Reshaping a minibinder against an SMI1/KNR4 family protein

The target, an SMI1/KNR4 family protein from Bacillota: MERVYVDMSQVDGACVGVFVTGKDVIPAGTTVYSMPVEDRDEEYQRYADEYDIHFIFDDRMVNIDFFTVPWIDIMAWDSEGGYIGTVGGTTDMESDLPICYIDKDRKTYLIAADLKKFLENCKNWKSELKLCEEIEIFTSKEEANKKYTFITYNSPG

The starting design, an 85-residue minibinder: SKHIWVPADLKDPGFQARFFNEVSPLFGYPPLIVLIIVLRSDEPEDIEKFKNKVLDVFSGFEVTGEETIIMRRKIVIIIKLRKKQ

Computed backbone of the complex, before any changes:
């Protein structure tokens, strides 16, 4: 079955899309998982200070300058221009989805089997980075669309 | 491939009739339809009711797959439909 991709960063509003196709639909793109700033506490500051893991809160805008296939939900940044995210789904403590690191040069690495394991073992999370070839990084959606077919999203109002 | 996007309003009593009018011309085309439902509501009962209103329009189709993606400010439901024999 041929595949089409949906850009999770552009799915917005309240609408129903109807697609007449014999194709599978796969989530892609890059989203930002941000927490309420009211939930920020000393434990989050400890992650930043001790492990260089800066969780994202809704009191600032984080602009991602790359586009991913599959979908990556970015939850944190580091001091070196890198990002940490959940592969293939929403960031969630109960998720089985792997955690990746995207460095400043946009190389991608698997760093944990899930969010719980990442948080349990975050002391040396950069000590053994395993390059991940299953995550493709593009400079833009336009570049990704040269290789993958995306559903055109038109919010009708 | 043909596609349309129709506005959704959980509180619009006329949604189902309007949605049917918009999508019924597509019923002649597919063996397969994919629905993408995007809502900002976080009330599970309202989401389920709206999903069922959408699916009622496709009574000639059977659901062959469904995935719900809950994001902080929105919910996305992807539903695969196949025409009944």
């Amino acid at each position: 079955m041929e595949r089409v991709y949906v850009d999770m960063s552009q799915v917005d509003g309240a609408c129903v899309g109807v697609f007449v196709t014999g194709k599978d639909v796969i989530p892609a793109g890059t989203t930002v998982y941000s927490m309420p700033v009211e939930d920020r506490d000393e434990e989050y500051q400890r992650y930043a200070d001790e492990y260089d893991i800066h969780f994202i809160f809704d009191d600032r805008m984080v602009n991602i300058d790359f586009f991913t296939v599959p979908w990556i939900d970015i939850m944190a940044w580091d001091s070196e221009g890198g990002y940490i995210g959940t592969v293939g789904g929403t960031t969630d403590m109960e998720s089985d989805l792997p955690i990746c690191y995207i460095d400043k040069d946009r190389k991608t690495y698997l760093i944990a089997a899930d969010l719980k394991k990442f948080l349990e073992n975050c002391k040396n999370w950069k000590s053994e980075l395993k390059l991940c070839e299953e995550i493709e990084i593009f400079t833009s959606k336009e570049e990704a669309n040269k290789k993958y077919t995306f559903i055109t999203y038109n919010s009708p109002g | 491939s043909k596609h349309i996007w129709v506005p959704a309003d959980l509180k619009d009593p006329g949604f189902q009739a309007r949605f049917f009018n918009e999508v019924s011309p597509l019923f002649g085309y597919p063996p397969l339809i994919v629905l993408i439902i995007v809502l900002r509501s976080d009330e599970p009962e309202d989401i389920e009711k709206f999903k069922n209103k959408v699916l009622d329009v496709f009574s000639g189709f059977e659901v062959t797959g469904e995935e719900t993606i809950i994001m902080r400010r929105k919910i996305v439901i992807i539903i695969k439909l196949r025409k009944k024999q």

The site centers on a target strand running from C15 to V20. In the starting design, the binder's first two strands hydrogen-bond to its backbone, one along each edge, while the binder's helices cover target V16 and V18. Binder loops reach further, to target residues such as D12, S34 and T90.

Every structure and binding outcome here comes from computation, not experiment. Each step makes two substitutions in the binder and is compared with the best design so far.

What happens with P7->V + L32->G? P7 rests on target P156, while L32 makes a backbone hydrogen bond with target T21 and touches G22. The pair comes out behind in the prediction. The binder shifts, G32 has no lasting contact, and binder W5 leaves target C15 and V16. Trading a rigid proline and a leucine for more flexible residues may loosen both strands.

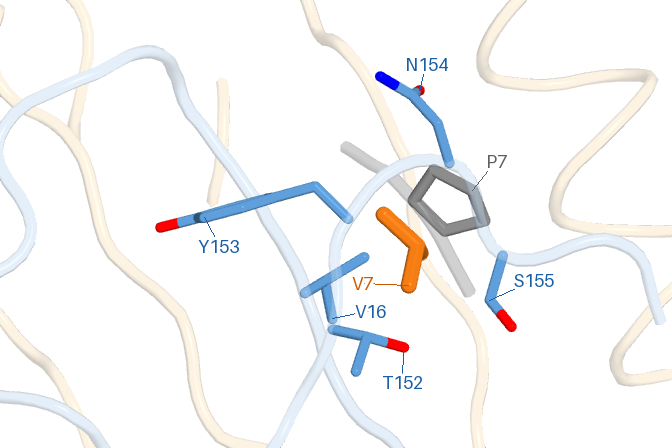
P7->V near target V16, Y153 and N154, with the earlier binder overlaid on the new pose, the old side chain gray, the new one orange and target residues blue. These views use one predicted model apiece and draw its polar contacts as dashes; the text counts only contacts that most of the models share.

How does L35->A + L39->F fare? L35 lies against target V18 from the second strand, and L39 has no regular target partner. The predicted effect is strongly negative, and no reliable binding pose emerges. Alanine would leave a gap beside V18, a plausible cause, though this step cannot separate the two changes.

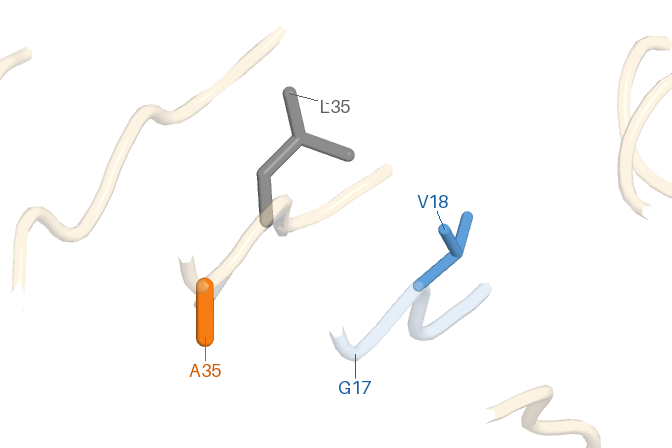
L35->A beside target G17 and V18, overlaid on the earlier pose.

What about a larger residue there, in Y29->F + L35->Y? Y29 touches target V20, and L35 touches target V18. This is predicted to impair binding severely, leaving the binder's position uncertain. Phenylalanine only drops a hydroxyl, so the likelier trouble is a bulky, partly polar tyrosine in a space fitted to leucine.

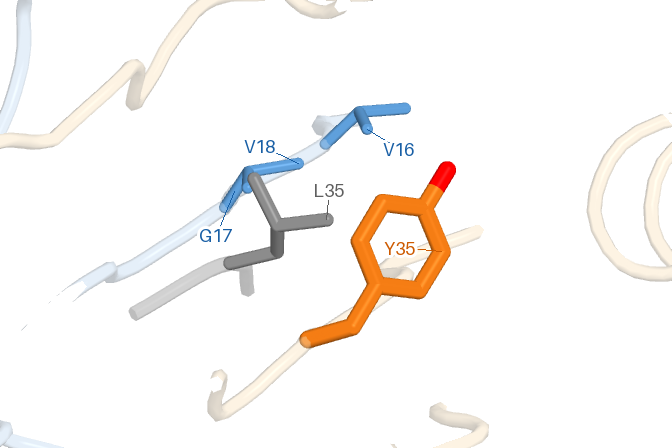
L35->Y with target V16, G17 and V18.

What does I37->A + R72->E do? I37 sits on target V16, while R72 forms a salt bridge with target D58 and a hydrogen bond to the backbone of S34. The variant falls far behind in the prediction, with no dependable pose. Either change could be responsible: alanine strips hydrophobic cover from V16, and glutamate brings a negative charge toward an aspartate.

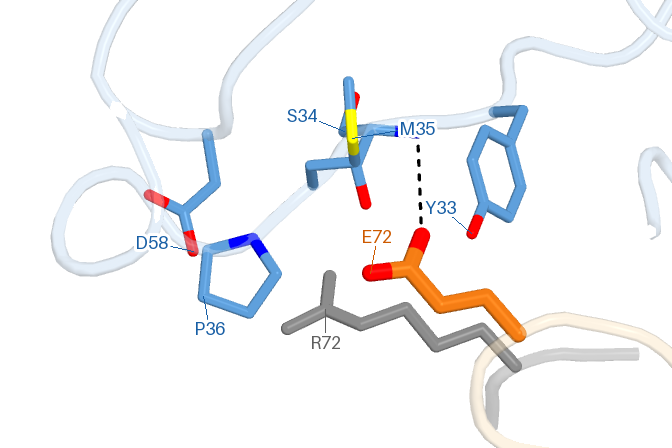
R72->E near target Y33, S34, P36 and D58.

How does the complex respond to V6->T + R40->I? V6 pairs through its backbone with target V16, and R40 forms a salt bridge with target D12. The pair is predicted to destabilize the complex greatly, and the model cannot place the binder with confidence. Isoleucine cannot pair with an acid, and threonine adds a hydroxyl beside a hydrophobic strand, so both may contribute.

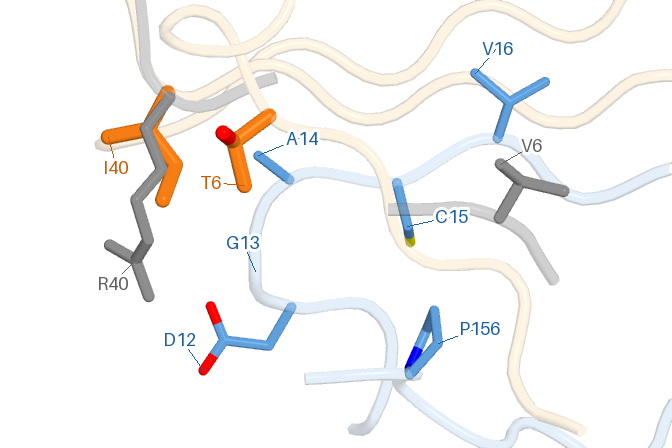
V6->T + R40->I with target D12, A14, C15 and V16, overlaid on the earlier pose.

Where does A8->L + I70->M land? A8 hydrogen-bonds to the backbone of target A14 and nestles against A14 and C15, while I70's backbone bonds to target T90. It lands behind in the prediction. L8 keeps alanine's contacts and reaches target V16, but binder F50 loses V16 and M70 only brushes T90. The leucine may simply displace packing that was already there.

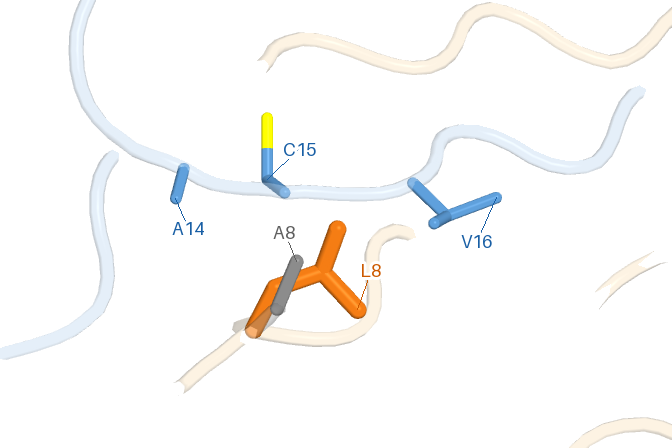
A8->L against target A14, C15 and V16.

What comes of K2->N + F15->V? K2 makes a backbone hydrogen bond with target V20, and F15, in the first helix, grazes target V16. The predicted effect is negative. N2 retains the bond, but V15 no longer reaches the target. Further away, binder M71 loses target W71 and binder R72 loses its bond to target S34, changes the local contacts do not explain.

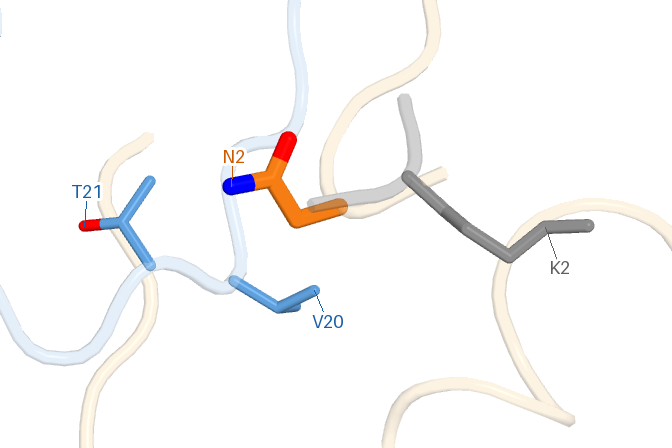
K2->N beside target V20 and T21.

And P7->V + I37->Y? P7 lies against target P156, and I37 against target V16. The combination is predicted to impair binding sharply, and no convincing pose is found. P7->V still allowed a pose in the first step, so suspicion falls on tyrosine. Together with the alanine variant, this suggests that position 37 needs something close to isoleucine's size.

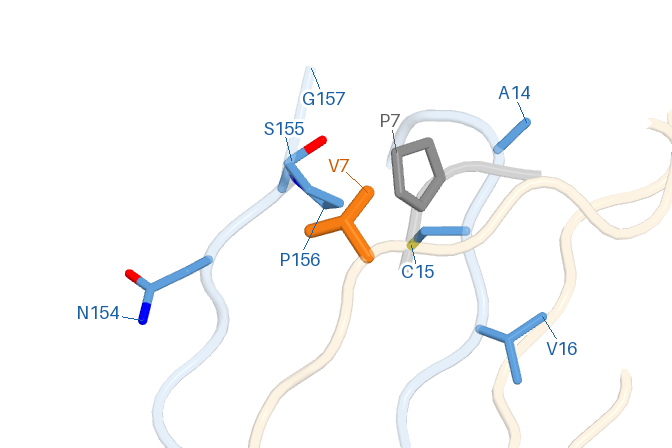
P7->V near target V16, N154 and P156, overlaid on the earlier pose.

What follows from S1->D + E43->P? S1 only skims target V20, T21 and K23, and E43 sits in a loop without a stable target contact. The pair comes out ahead in the prediction and becomes the best design so far. D1 forms a salt bridge with target K23, and binder V34 now touches target T21. The charge pairing is an appealing explanation, but P43, though still off the target, might also help by stiffening its loop.

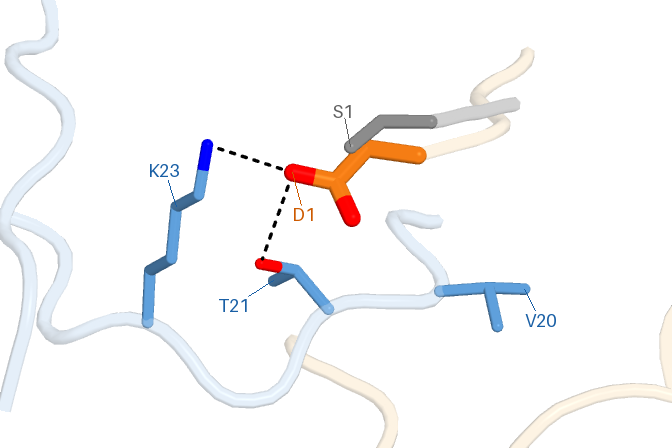
S1->D with target V20, T21 and K23.

With D1 and P43 carried forward, what does R72->H + K80->F do? R72 pairs with target D58, touches P36 and bonds to the backbone of S34, while K80 pairs with target D24. The predicted effect is large and negative. H72 merely touches S34, F80 finds no partner, and binder I70 loses its bond to target T90. Both salt bridges are gone, probably because histidine is short and mostly neutral and phenylalanine carries no charge.

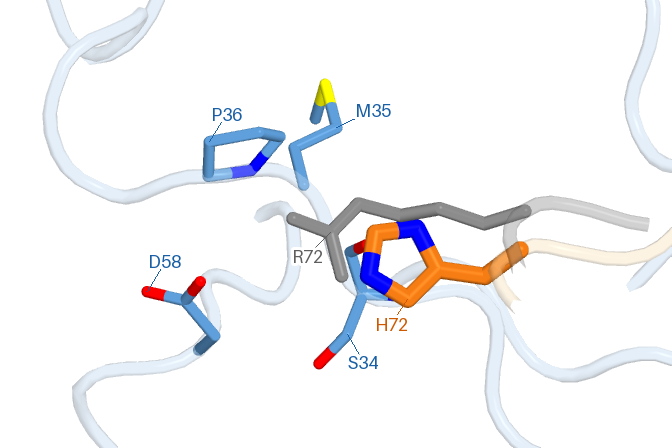
R72->H near target S34, P36 and D58.

How about K2->N + I36->N? K2 bonds to the backbone of target V20, while I36 bonds to that of target G17 and leans on the ring of target F19. This variant comes out far behind in the prediction. Both backbone bonds survive, but N36 no longer packs against F19. K2->N accompanied a smaller loss earlier, so a polar amide on this hydrophobic surface is the likelier main cost.

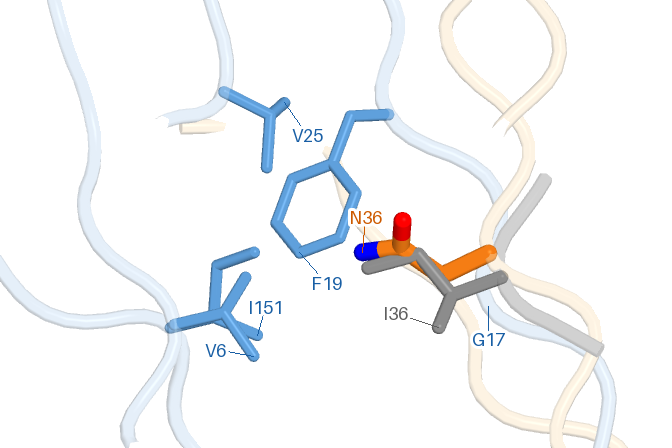
I36->N among target G17, F19, V25 and I151.

What is the effect of K2->R + R73->Y? K2 holds its backbone bond to target V20, and R73 has no consistent target contact. The pair is predicted to destabilize the complex. R2 keeps the bond, Y73 stays off the target, and binder D1 adds packing against target K23. These contacts offer no explanation for the loss.

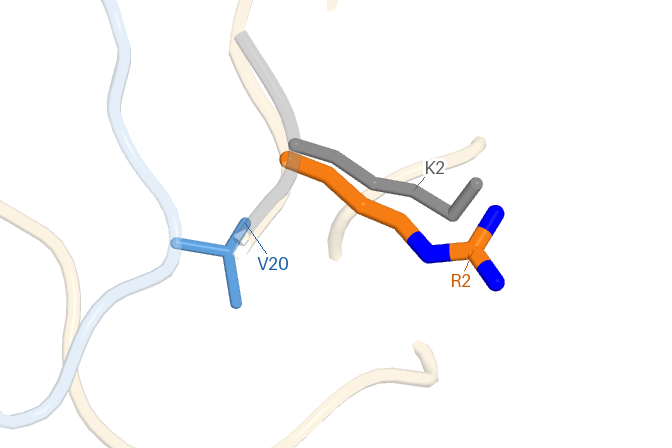
K2->R next to target V20.

How do the conservative changes F19->Y + L35->V turn out? Binder F19 covers target V16 and V18 from the first helix, and L35 also meets V18. They are predicted to impair binding heavily, with no trustworthy pose. Tyrosine may bury a hydroxyl among the valines, and valine may not fill leucine's space. Position 35 seems sensitive to shape as well as hydrophobicity.

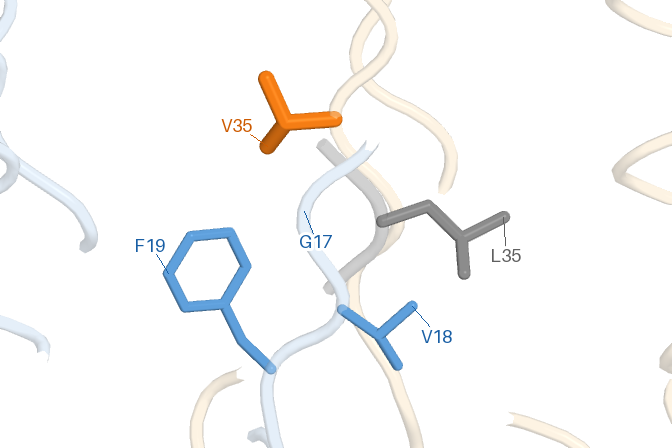
L35->V with target G17, V18 and F19.

What happens with P30->E + L39->F? P30, in the loop before the second strand, rests on target V20, and L39 lightly touches target G13. The pair is predicted to improve binding greatly and becomes the best design so far. E30 leaves the target, F39 settles against G13, and binder P31 takes up target T21 and G22. The salt bridge from binder D1 to target K23 disappears.

The second strand also slides by one residue. Binder I33, L35 and I37 now pair with the backbone of target F19, G17 and C15, while binder V34 and I36 face target V18 and V16. Removing the proline may permit this new register, and glycine leaves room for a ring to lie close. Neither substitution can take the credit alone, and L39->F was part of a large predicted loss alongside L35->A.

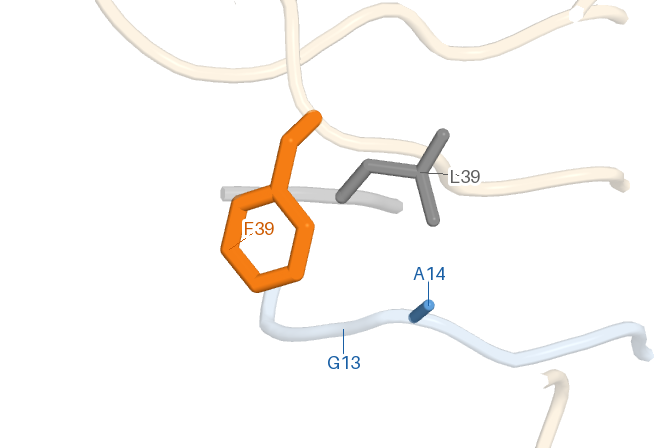
L39->F beside target G13 and A14.

With E30 and F39 also kept, how does Y29->L + L32->I fare? Both original residues now lie against target V20. The predicted effect is negative. L29 still meets V20, but I32 makes only glancing contact with the target strand, and binder V34 loses target V18. Isoleucine branches closer to the backbone than leucine and may fit this spot less well.

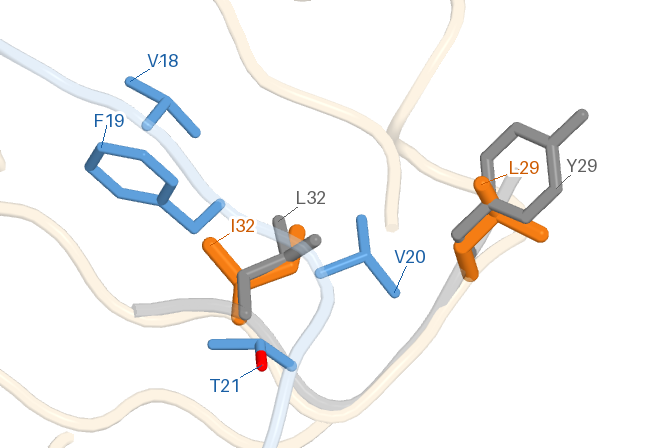
Y29->L + L32->I along target V18, F19, V20 and T21.

What about V34->M + K74->T? V34 sits on target V18, while K74 forms a salt bridge with target D12 and touches G13. The variant comes out well behind in the prediction, a large loss with a shifted pose. M34 bonds to the backbone of target F19 and touches V25, as V34 did at the start, which suggests the strand has slipped back. T74 touches target W71 instead of D12, so the lost charge pair may matter too.

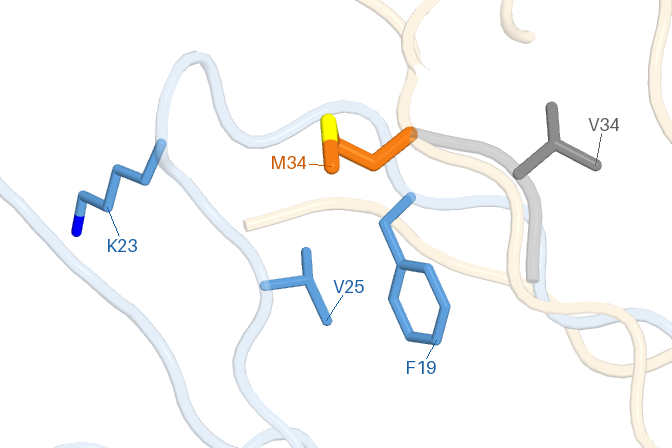
V34->M near target F19, K23 and V25, with the earlier binder overlaid on the new pose.

What does L35->N + I69->V bring? L35 now bonds to the backbone of target G17 and packs against target F19, while I69 touches target P27 and W71. The pair is predicted to destabilize the complex severely, and the pose becomes uncertain. As with I36->N before the strand slid, asparagine lands in the hydrophobic spot beside F19. That is the likelier cause, though the shorter V69 may add to it.

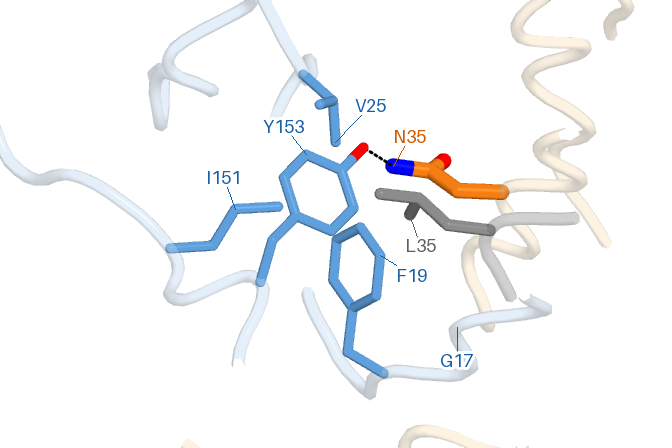
L35->N among target G17, F19, V25 and Y153.

The best design overall carries S1->D + P30->E + L39->F + E43->P. It comes out far ahead of the start in the prediction, with a confidently modelled interface.

Its sequence: DKHIWVPADLKDPGFQARFFNEVSPLFGYEPLIVLIIVFRSDPPEDIEKFKNKVLDVFSGFEVTGEETIIMRRKIVIIIKLRKKQ

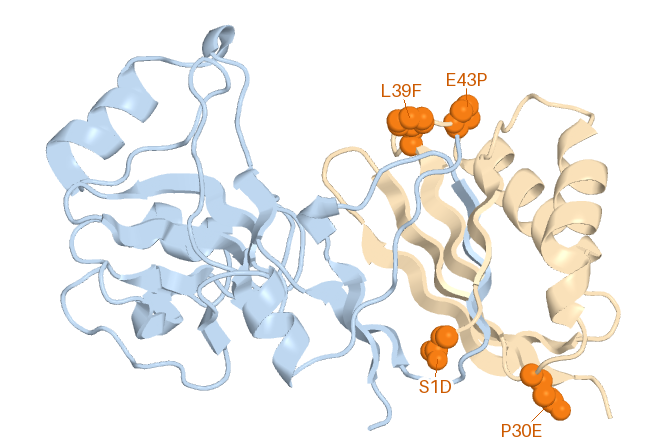
The final complex, with the target pale blue, the binder pale orange and the side chains that differ from the start as orange spheres.

The predictions favor a binder that pairs with both edges of the target's C15 to V20 strand, using binder positions 2, 4, 6 and 8 on one side and 31, 33, 35 and 37 on the other. Backbone bonds alone do not appear sufficient. Target V16, V18 and V20 are covered by well-fitted hydrophobic side chains, including binder F19, Y29, L32, V34 and I36. On the opposite face, binder W5 and L35 meet target F19, and binder I37 meets target V11 and C15. The favored register comes with glutamate at binder position 30 and phenylalanine at 39, against target G13.

Around this core, the predictions favor long, basic side chains: binder K74 for target D12, K80 for target D24, and R72 reaching target Y33 and S34. Since substitutions always came in pairs, individual preferences remain inferences. The patterns to avoid are polar residues beside target F19, shrinking or enlarging the second strand's residues at 35 and 37, replacing P7, and removing the positive charges that face the target.